The SAV-6107-like HEPN domain-containing protein poses a problem of mixed chemistry. Its largely helical site sets nonpolar side chains among aspartates, glutamates and lysines, so a binder has to cover greasy surface without stranding charges away from water. The starting design is a helical minibinder of 76 residues.

Target: MSLERLLAQDRLKRHKTSKKEITNLLRLIRRDLKDARVKGLSLDRKFATVYNAILQAATVFLYCKRYKPKGAGHHFTVFQAMKEILGKDYYDLADYFDACRAKRNITDYDYAGTISKAEVHEIIREAEKFLDIVLDWLKRHYPKYIDKK

Starting binder: SQDEEDEEHLRRHGPDLSEEQRAAFRETMRELAERYPDLPESQVRVARALLVMLLRGAGAKKGREIFLEYIDRELN

Co-folded model of the target and the binder:
Amino acid sequence: MSLERLLAQDRLKRHKTSKKEITNLLRLIRRDLKDARVKGLSLDRKFATVYNAILQAATVFLYCKRYKPKGAGHHFTVFQAMKEILGKDYYDLADYFDACRAKRNITDYDYAGTISKAEVHEIIREAEKFLDIVLDWLKRHYPKYIDKK
Amino acid sequence: SQDEEDEEHLRRHGPDLSEEQRAAFRETMRELAERYPDLPESQVRVARALLVMLLRGAGAKKGREIFLEYIDRELN
Repeated sequence: MSLERLLAQDRLKRHKTSKKEITNLLRLIRRDLKDARVKGLSLDRKFATVYNAILQAATVFLYCKRYKPKGAGHHFTVFQAMKEILGKDYYDLADYFDACRAKRNITDYDYAGTISKAEVHEIIREAEKFLDIVLDWLKRHYPKYIDKK
Repeated sequence: SQDEEDEEHLRRHGPDLSEEQRAAFRETMRELAERYPDLPESQVRVARALLVMLLRGAGAKKGREIFLEYIDRELN
């Protein structure tokens, strides 16, 4: 589904981003990834913190394309838009992130304590790789939004 | 087919699952297709990823239970 169809369905709205906004998002993403590694934090909280960083990272693509997610279920919309922007090579990754969204919802409301150490290790690894993808994409397509030096 | 896609997903993303967890994955994905035959492929793909996570985290029996309860709530 194209971004224009998502806009027409009232799932996105127009948004003009800035270097300041993108730089702030990148800072918050890095902070969340660092915070998730703090000893003593529960596995559920580590997972949720990393998931939030992933969501913010995926949102960078939308902002650069001059969209912002809108309405209920906007997390799902972010990952759909990610697929349209990045293409089929990233469908498996987007599907994994969307599954992480569902798992986070399950643990928040129904089944606290169902996140394993292995799952936390995996989501951290995937989030760090994804941040690299975001940074490389910004350097190639939107260098005006990042610090060059 | 779904059976081929399920096996491919399990091979790529479930190498650490036990035989019991793998059997639960197959059974549960067949049950999903029976209950929701019109589920779009994009949502079936997300369901596969979620089911592997739940089976890995909670084991075969409880992971399947949590998955089906969540899916039924989300789709009904």

All structures and binding outcomes here are computed rather than measured, and may be mistaken. Each variant makes swaps in the current lead, the best binder so far, and is compared with it. Residues belong to the binder unless identified as the target's.

## Val46→Leu and Met53→Tyr

In helix 3, Val46 rests on target Asp95, Asp98 and Ala99, and Met53 on target Tyr96, Ala99, Cys100 and Lys103. Do these swaps make a worse binder?

Prediction: Yes, far worse, with no reliable placement on the target. Two larger side chains may crowd the surface around target Ala99.

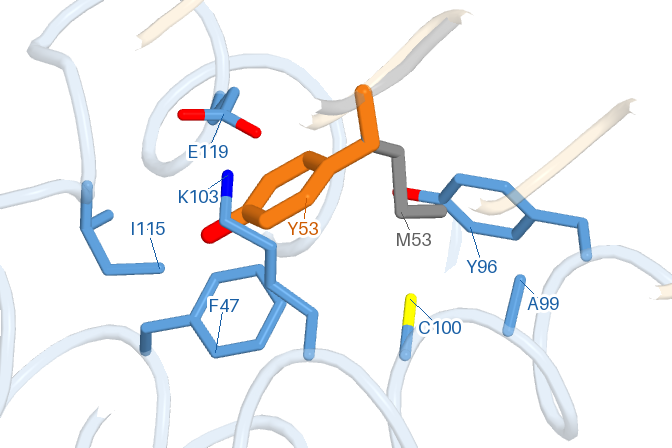
Met53→Tyr overlaid on the earlier pose, with the old side chain gray, the new one orange, and target residues including Tyr96 and Cys100 blue. These views use one predicted model apiece and draw its polar contacts as dashes; the text counts only contacts that most of the models share.

## Ile71→Met and Leu75→Asn

Neither helix 4 residue keeps contact with the target. How would binding shift?

Prediction: It would probably strengthen, and this variant becomes the current lead. The new residues make no lasting contact either, so the interface does not explain the gain.

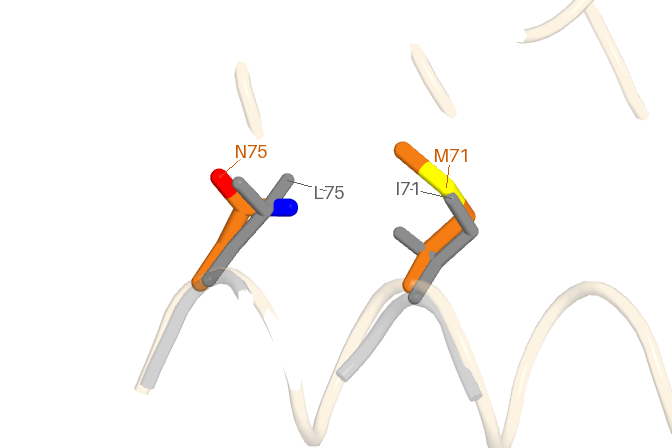
Ile71→Met and Leu75→Asn, with no target residue near enough to draw.

## Ala49→Thr and Glu69→Lys

Ala49 in helix 3 grazes target Asp95, Tyr96 and Ala99, while Glu69 in helix 4 hydrogen-bonds to target Tyr111. Is this variant worth ordering?

Prediction: No, binding drops. Thr49 packs against target Tyr96 and Ala99, but Lys69 only brushes target Tyr111, and Arg45 loses its salt bridge to target Asp92. The missing hydrogen bond may contribute.

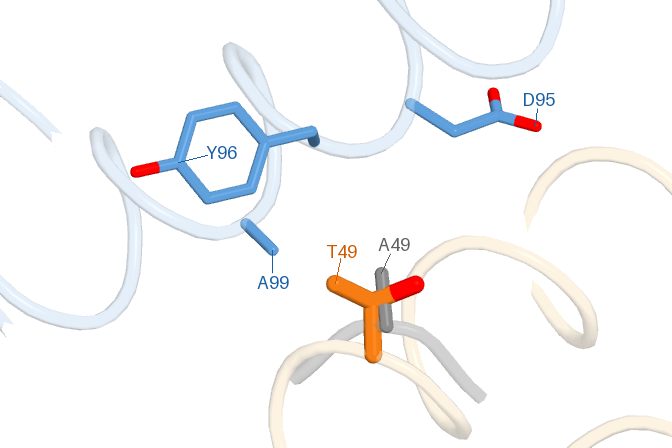
Ala49→Thr beside target Asp95, Tyr96 and Ala99.

## Met53→Phe and Ile66→Met

Met53 lies against target Tyr96, Ala99 and Cys100, and Ile66 in helix 4 against target Ile106 and Tyr111. Is binding lower or higher after these swaps?

Prediction: Much lower. Phe53 adds contacts with target Lys103 and Glu119, while Met66 loses target Ile106. A rigid ring may fit less well than flexible methionine despite touching more.

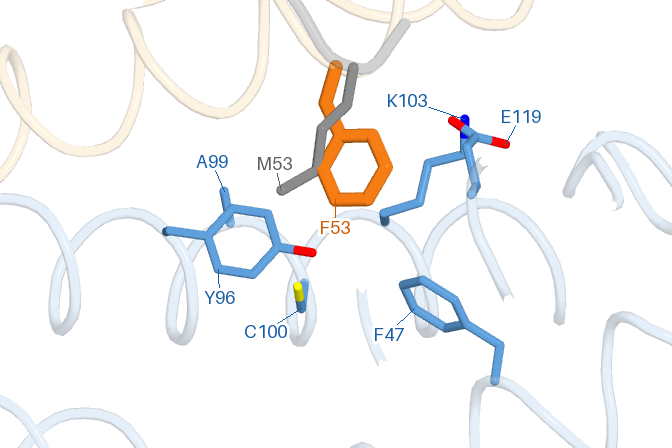
Met53→Phe among target Tyr96, Cys100, Lys103 and Glu119.

## Met53→Glu and Arg73→Lys

Met53 covers target Tyr96, Ala99 and Cys100, and Arg73 in helix 4 forms a salt bridge with target Asp110. Does this variant bind more or less avidly?

Prediction: Far less avidly, it seems, and no dependable pose emerges. Burying glutamate's charge against a mostly nonpolar patch is a likely cost.

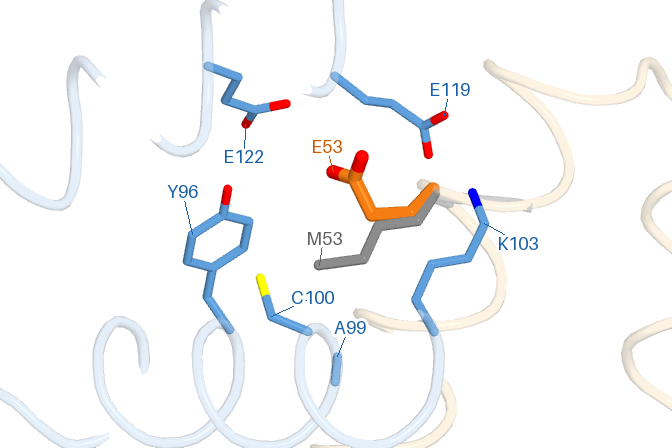
Met53→Glu overlaid on the earlier pose, near target Tyr96, Ala99 and Cys100.

## Arg12→Tyr and Arg73→Asn

Arg12 in helix 1 pairs with target Asp92, as Arg73 does with target Asp110. Is the binder worse after these swaps?

Prediction: Yes, much worse. Neither replacement holds a contact, although Met53 gains packing and a backbone hydrogen bond with target Lys103. Losing both salt bridges probably outweighs that.

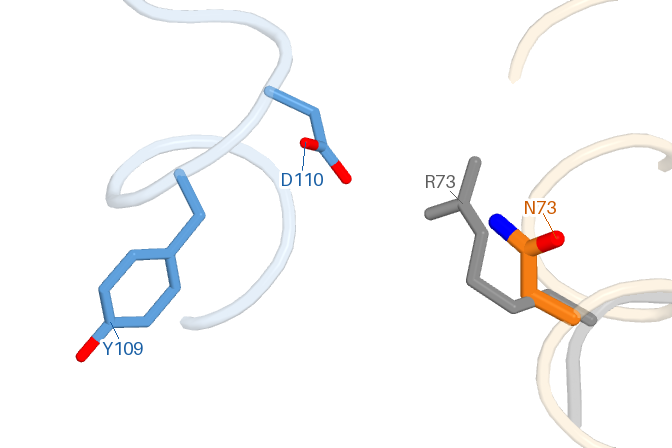
Arg73→Asn with target Tyr109 and Asp110.

## Ala49→His and Glu65→Lys

Ala49 skims target Asp95, Tyr96 and Ala99, and Glu65 in helix 4 has no regular partner on the target. Which way would binding move?

Prediction: It would probably strengthen greatly, making this the current lead. His49 hydrogen-bonds to target Asp92 and packs against target Asp95 and Tyr96, while Lys65 grazes target Tyr111. Target Asp92 also gains a hydrogen bond from His13 and loses its bridge to Arg45. Histidine's polar ring plausibly fills unused space, though the swaps cannot be credited separately.

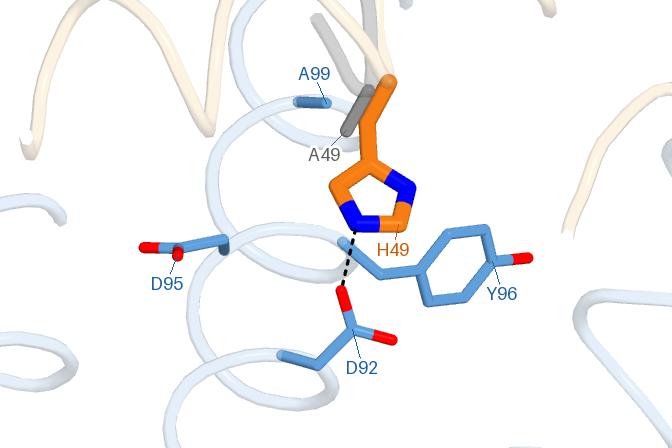
Ala49→His beside target Asp92, Asp95 and Tyr96.

## Arg45→Lys and Leu50→Ala

In helix 3, Arg45 bridges to target Asp95 near the like charge of target Lys83, and Leu50 covers target Ala102, Lys103 and Ile106. If you ordered this variant, should you expect better or worse binding?

Prediction: Far worse. Lys45 just reaches target Asp95, Ala50 just reaches target Ala99, and Ile66 leaves target Ile106. Lost charge pairing and lost nonpolar packing probably both matter.

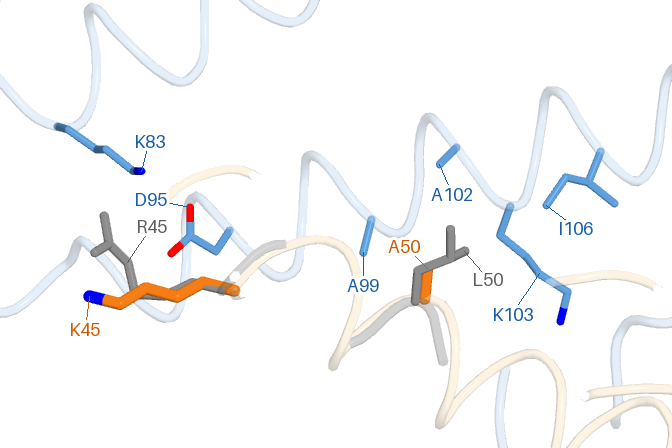
Leu50→Ala and Arg45→Lys with target Lys83, Asp95, Ala102 and Ile106.

## Leu50→Phe and Ile66→Val

Leu50 and Ile66 both press on target Ile106. Do these swaps leave binding lower or higher?

Prediction: Lower. Phe50 keeps leucine's partners, but Val66 reaches only target Tyr111, and Leu54 also loses target Ile106. Thinner cover over that isoleucine may explain the drop.

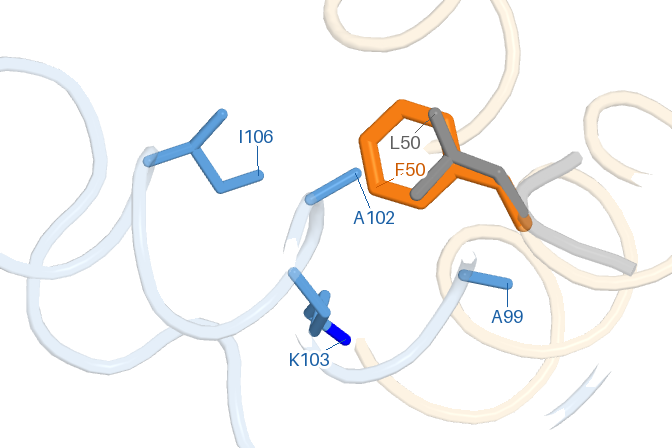
Leu50→Phe against target Ala102, Lys103 and Ile106.

## Arg12→Lys and Lys62→Ala

Arg12 now only brushes target Asp92, and Lys62 in helix 4 leans on target Tyr111. Is binding more or less avid after these swaps?

Prediction: Apparently neither, so the current lead stays. Lys12 forms a salt bridge with target Asp92, while Ala62 is out of contact. The gain and loss may cancel.

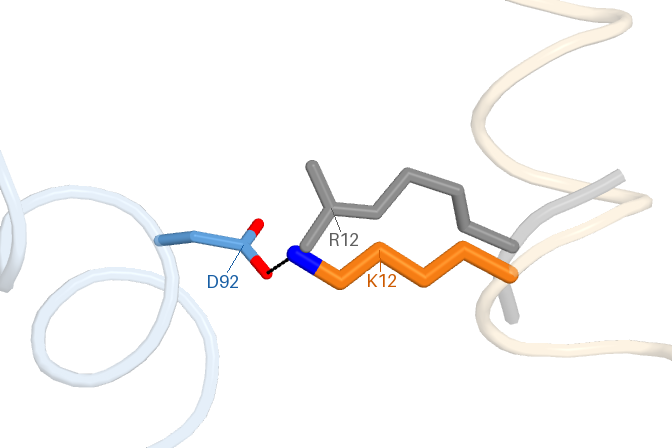
Arg12→Lys with target Asp92.

## Arg12→Met and Leu50→Pro

Arg12 lightly touches target Asp92, and Leu50 sits on target Ala102, Lys103 and Ile106. Is this variant a poorer binder than the current lead?

Prediction: Yes, far poorer, and its placement is uncertain. Proline lacks the backbone hydrogen that helices rely on and probably distorts helix 3.

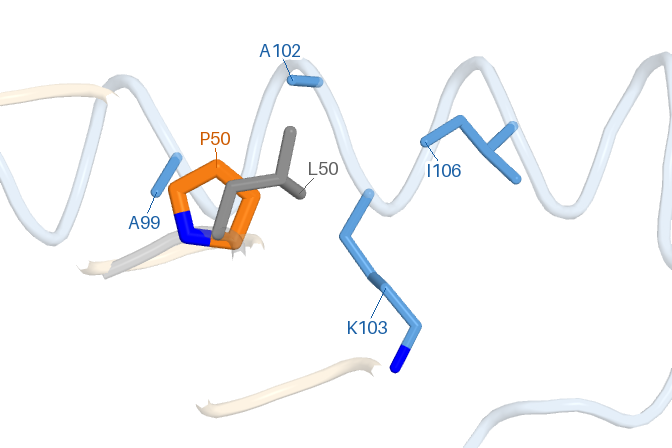
Leu50→Pro overlaid on the earlier pose, near target Ala102, Lys103 and Ile106.

## Arg12→Asn and Leu54→Tyr

Arg12 grazes target Asp92, and Leu54 in helix 3 meets target Lys103 and Ile106. How would binding respond?

Prediction: It would likely weaken sharply. Asn12 makes no lasting contact, Tyr54 keeps leucine's partners, and His49 gains a hydrogen bond to the backbone of target Asp92. However, Leu50 and Ile66 both lose target Ile106, suggesting that the larger ring displaces its neighbours.

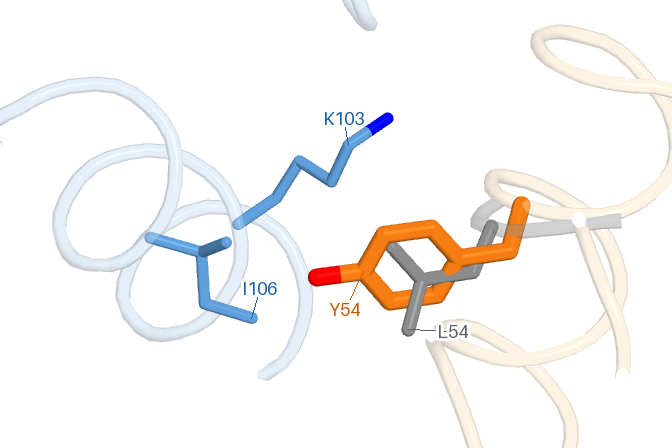
Leu54→Tyr against target Lys103 and Ile106.

## Val46→Tyr and Leu50→Glu

Val46 contacts target Asp95, Asp98 and Ala99, and Leu50 contacts target Ala102, Lys103 and Ile106. Would this variant be a better or worse one to order?

Prediction: Worse, as binding drops steeply and no convincing pose emerges. Tyrosine may be too bulky, and glutamate would bring charge onto nonpolar surface.

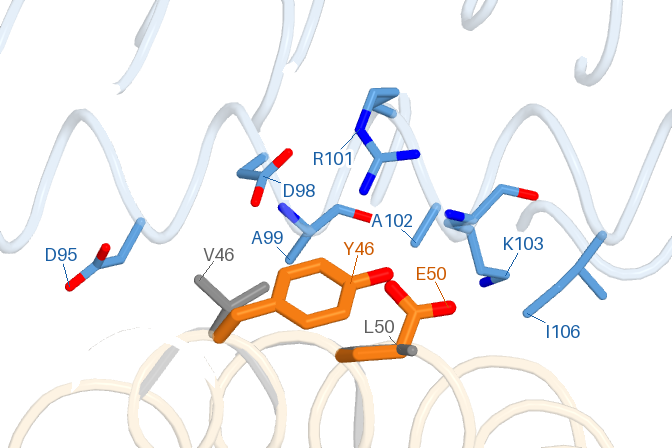
Val46→Tyr and Leu50→Glu overlaid on the earlier pose, near target Asp98, Ala102 and Ile106.

## Ala24→Val and Arg56→Met

Ala24 in helix 2 has no stable target contact, while Arg56 in helix 3 forms a salt bridge with target Glu122. Is binding lower or higher with these swaps?

Prediction: Higher, and this becomes the current lead. Met56 packs against target Glu119, Ala58 settles onto target Thr114, and Val24 stays off the interface. The new packing may be worth more than the salt bridge, though Val24 could help indirectly.

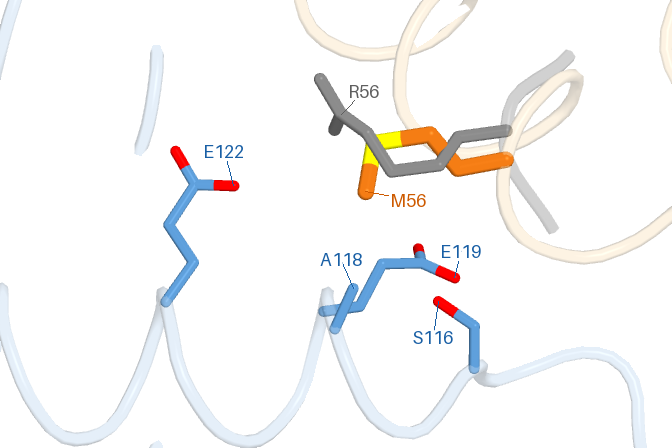
Arg56→Met near target Ala118, Glu119 and Glu122.

## His13→Arg and Glu69→Arg

His13 in helix 1 hydrogen-bonds to target Asp92, and Glu69 to target Tyr111. Does this variant hold the target more or less avidly?

Prediction: Binding looks unchanged, and the current lead stays. Arg13 bridges to target Asp92, Glu122 and Glu126. Arg69 keeps the hydrogen bond to target Tyr111, while Lys62 loses its packing there. Competition from water may limit what the new salt bridges add.

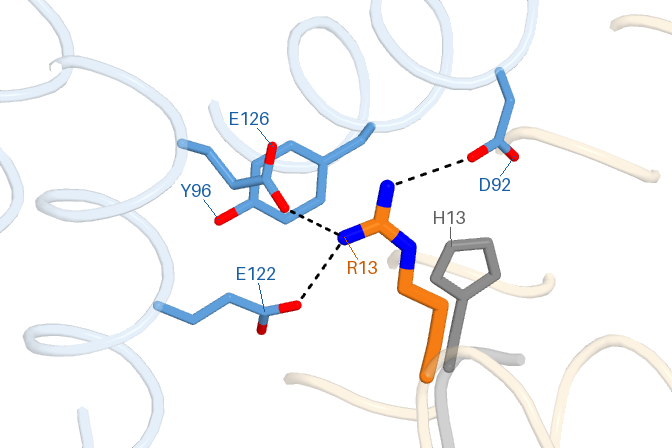
His13→Arg with target Asp92, Glu122 and Glu126.

## His49→Tyr and Gly57→Arg

His49 hydrogen-bonds to target Asp92, and Gly57 in helix 3 skims target Lys103, Thr114, Ser116 and Glu119. Do these swaps worsen the binder?

Prediction: Yes, greatly, leaving no trustworthy pose. Arginine may not fit where glycine lies so close to the target, and tyrosine may miss histidine's hydrogen bond.

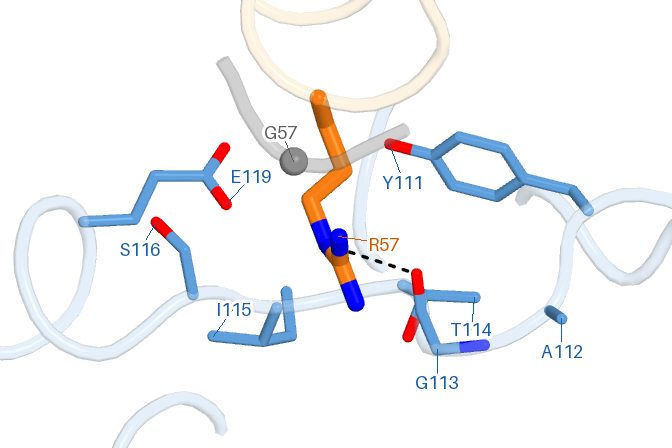
Gly57→Arg near target Thr114, Ser116 and Glu119.

## Ser42→Asn and Ala58→Leu

At opposite ends of helix 3, Ser42 brushes target Asp95 and Ala58 rests on target Thr114. How would binding change?

Prediction: It would likely weaken. Asn42 grazes target Phe76 and Asp95, and Leu58 still meets target Thr114. These similar contacts offer no clear explanation.

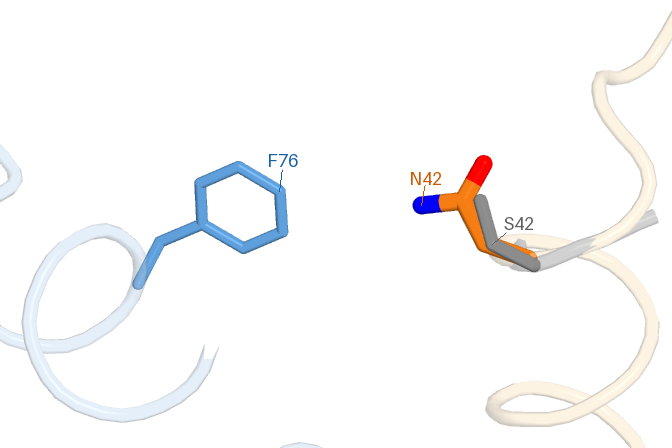
Ser42→Asn near target Phe76.

## Leu50→Tyr and Ile66→Glu

Leu50 covers target Ala102, Lys103 and Ile106, and Ile66 covers target Ile106 and Tyr111. Before ordering, would you expect better or worse binding?

Prediction: Far worse, with no reliable bound arrangement. A bulky polar ring and a charge probably suit the surface around target Ile106 poorly.

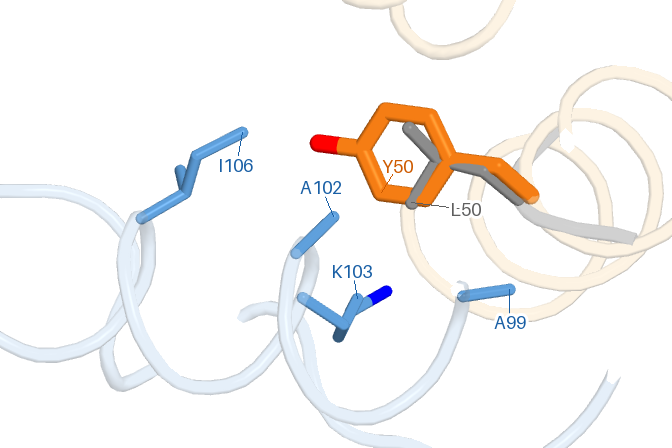
Leu50→Tyr overlaid on the earlier pose, near target Ala102, Lys103 and Ile106.

## What this target wants

The best design overall carries Ala24→Val, Ala49→His, Arg56→Met, Glu65→Lys, Ile71→Met and Leu75→Asn. It is predicted to bind far better than the start, with a confidently modelled interface.

Final binder: SQDEEDEEHLRRHGPDLSEEQRAVFRETMRELAERYPDLPESQVRVARHLLVMLLMGAGAKKGRKIFLEYMDRENN

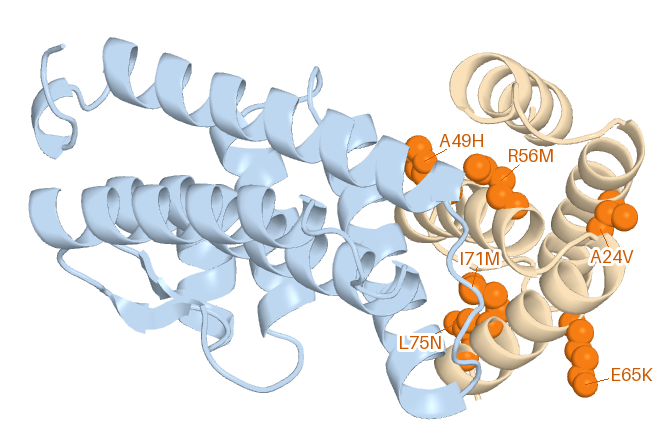
The final complex, with the target pale blue, the binder pale orange, and side chains that differ from the start as orange spheres.

The predictions favor a core of medium-sized nonpolar side chains on helices 3 and 4: Val46 by target Ala99, flexible Met53 against target Tyr96 and Cys100, and Leu50, Leu54 and Ile66 joining Tyr70 around target Ile106. Beside this core, they favor the variants that bring His49 to target Asp92 and Met56 to target Glu119. At the rim, they favor keeping Arg45 and Arg73 paired with target Asp95 and Asp110, and a hydrogen bond from position 69 to target Tyr111.

They disfavor aromatic replacements, charge or proline in the core, shorter side chains that uncover target Ile106, and added bulk at positions 57 and 58. Extra salt bridges from helix 1 bring no evident predicted gain. Because the swaps come in pairs, each preference at a single position remains an inference.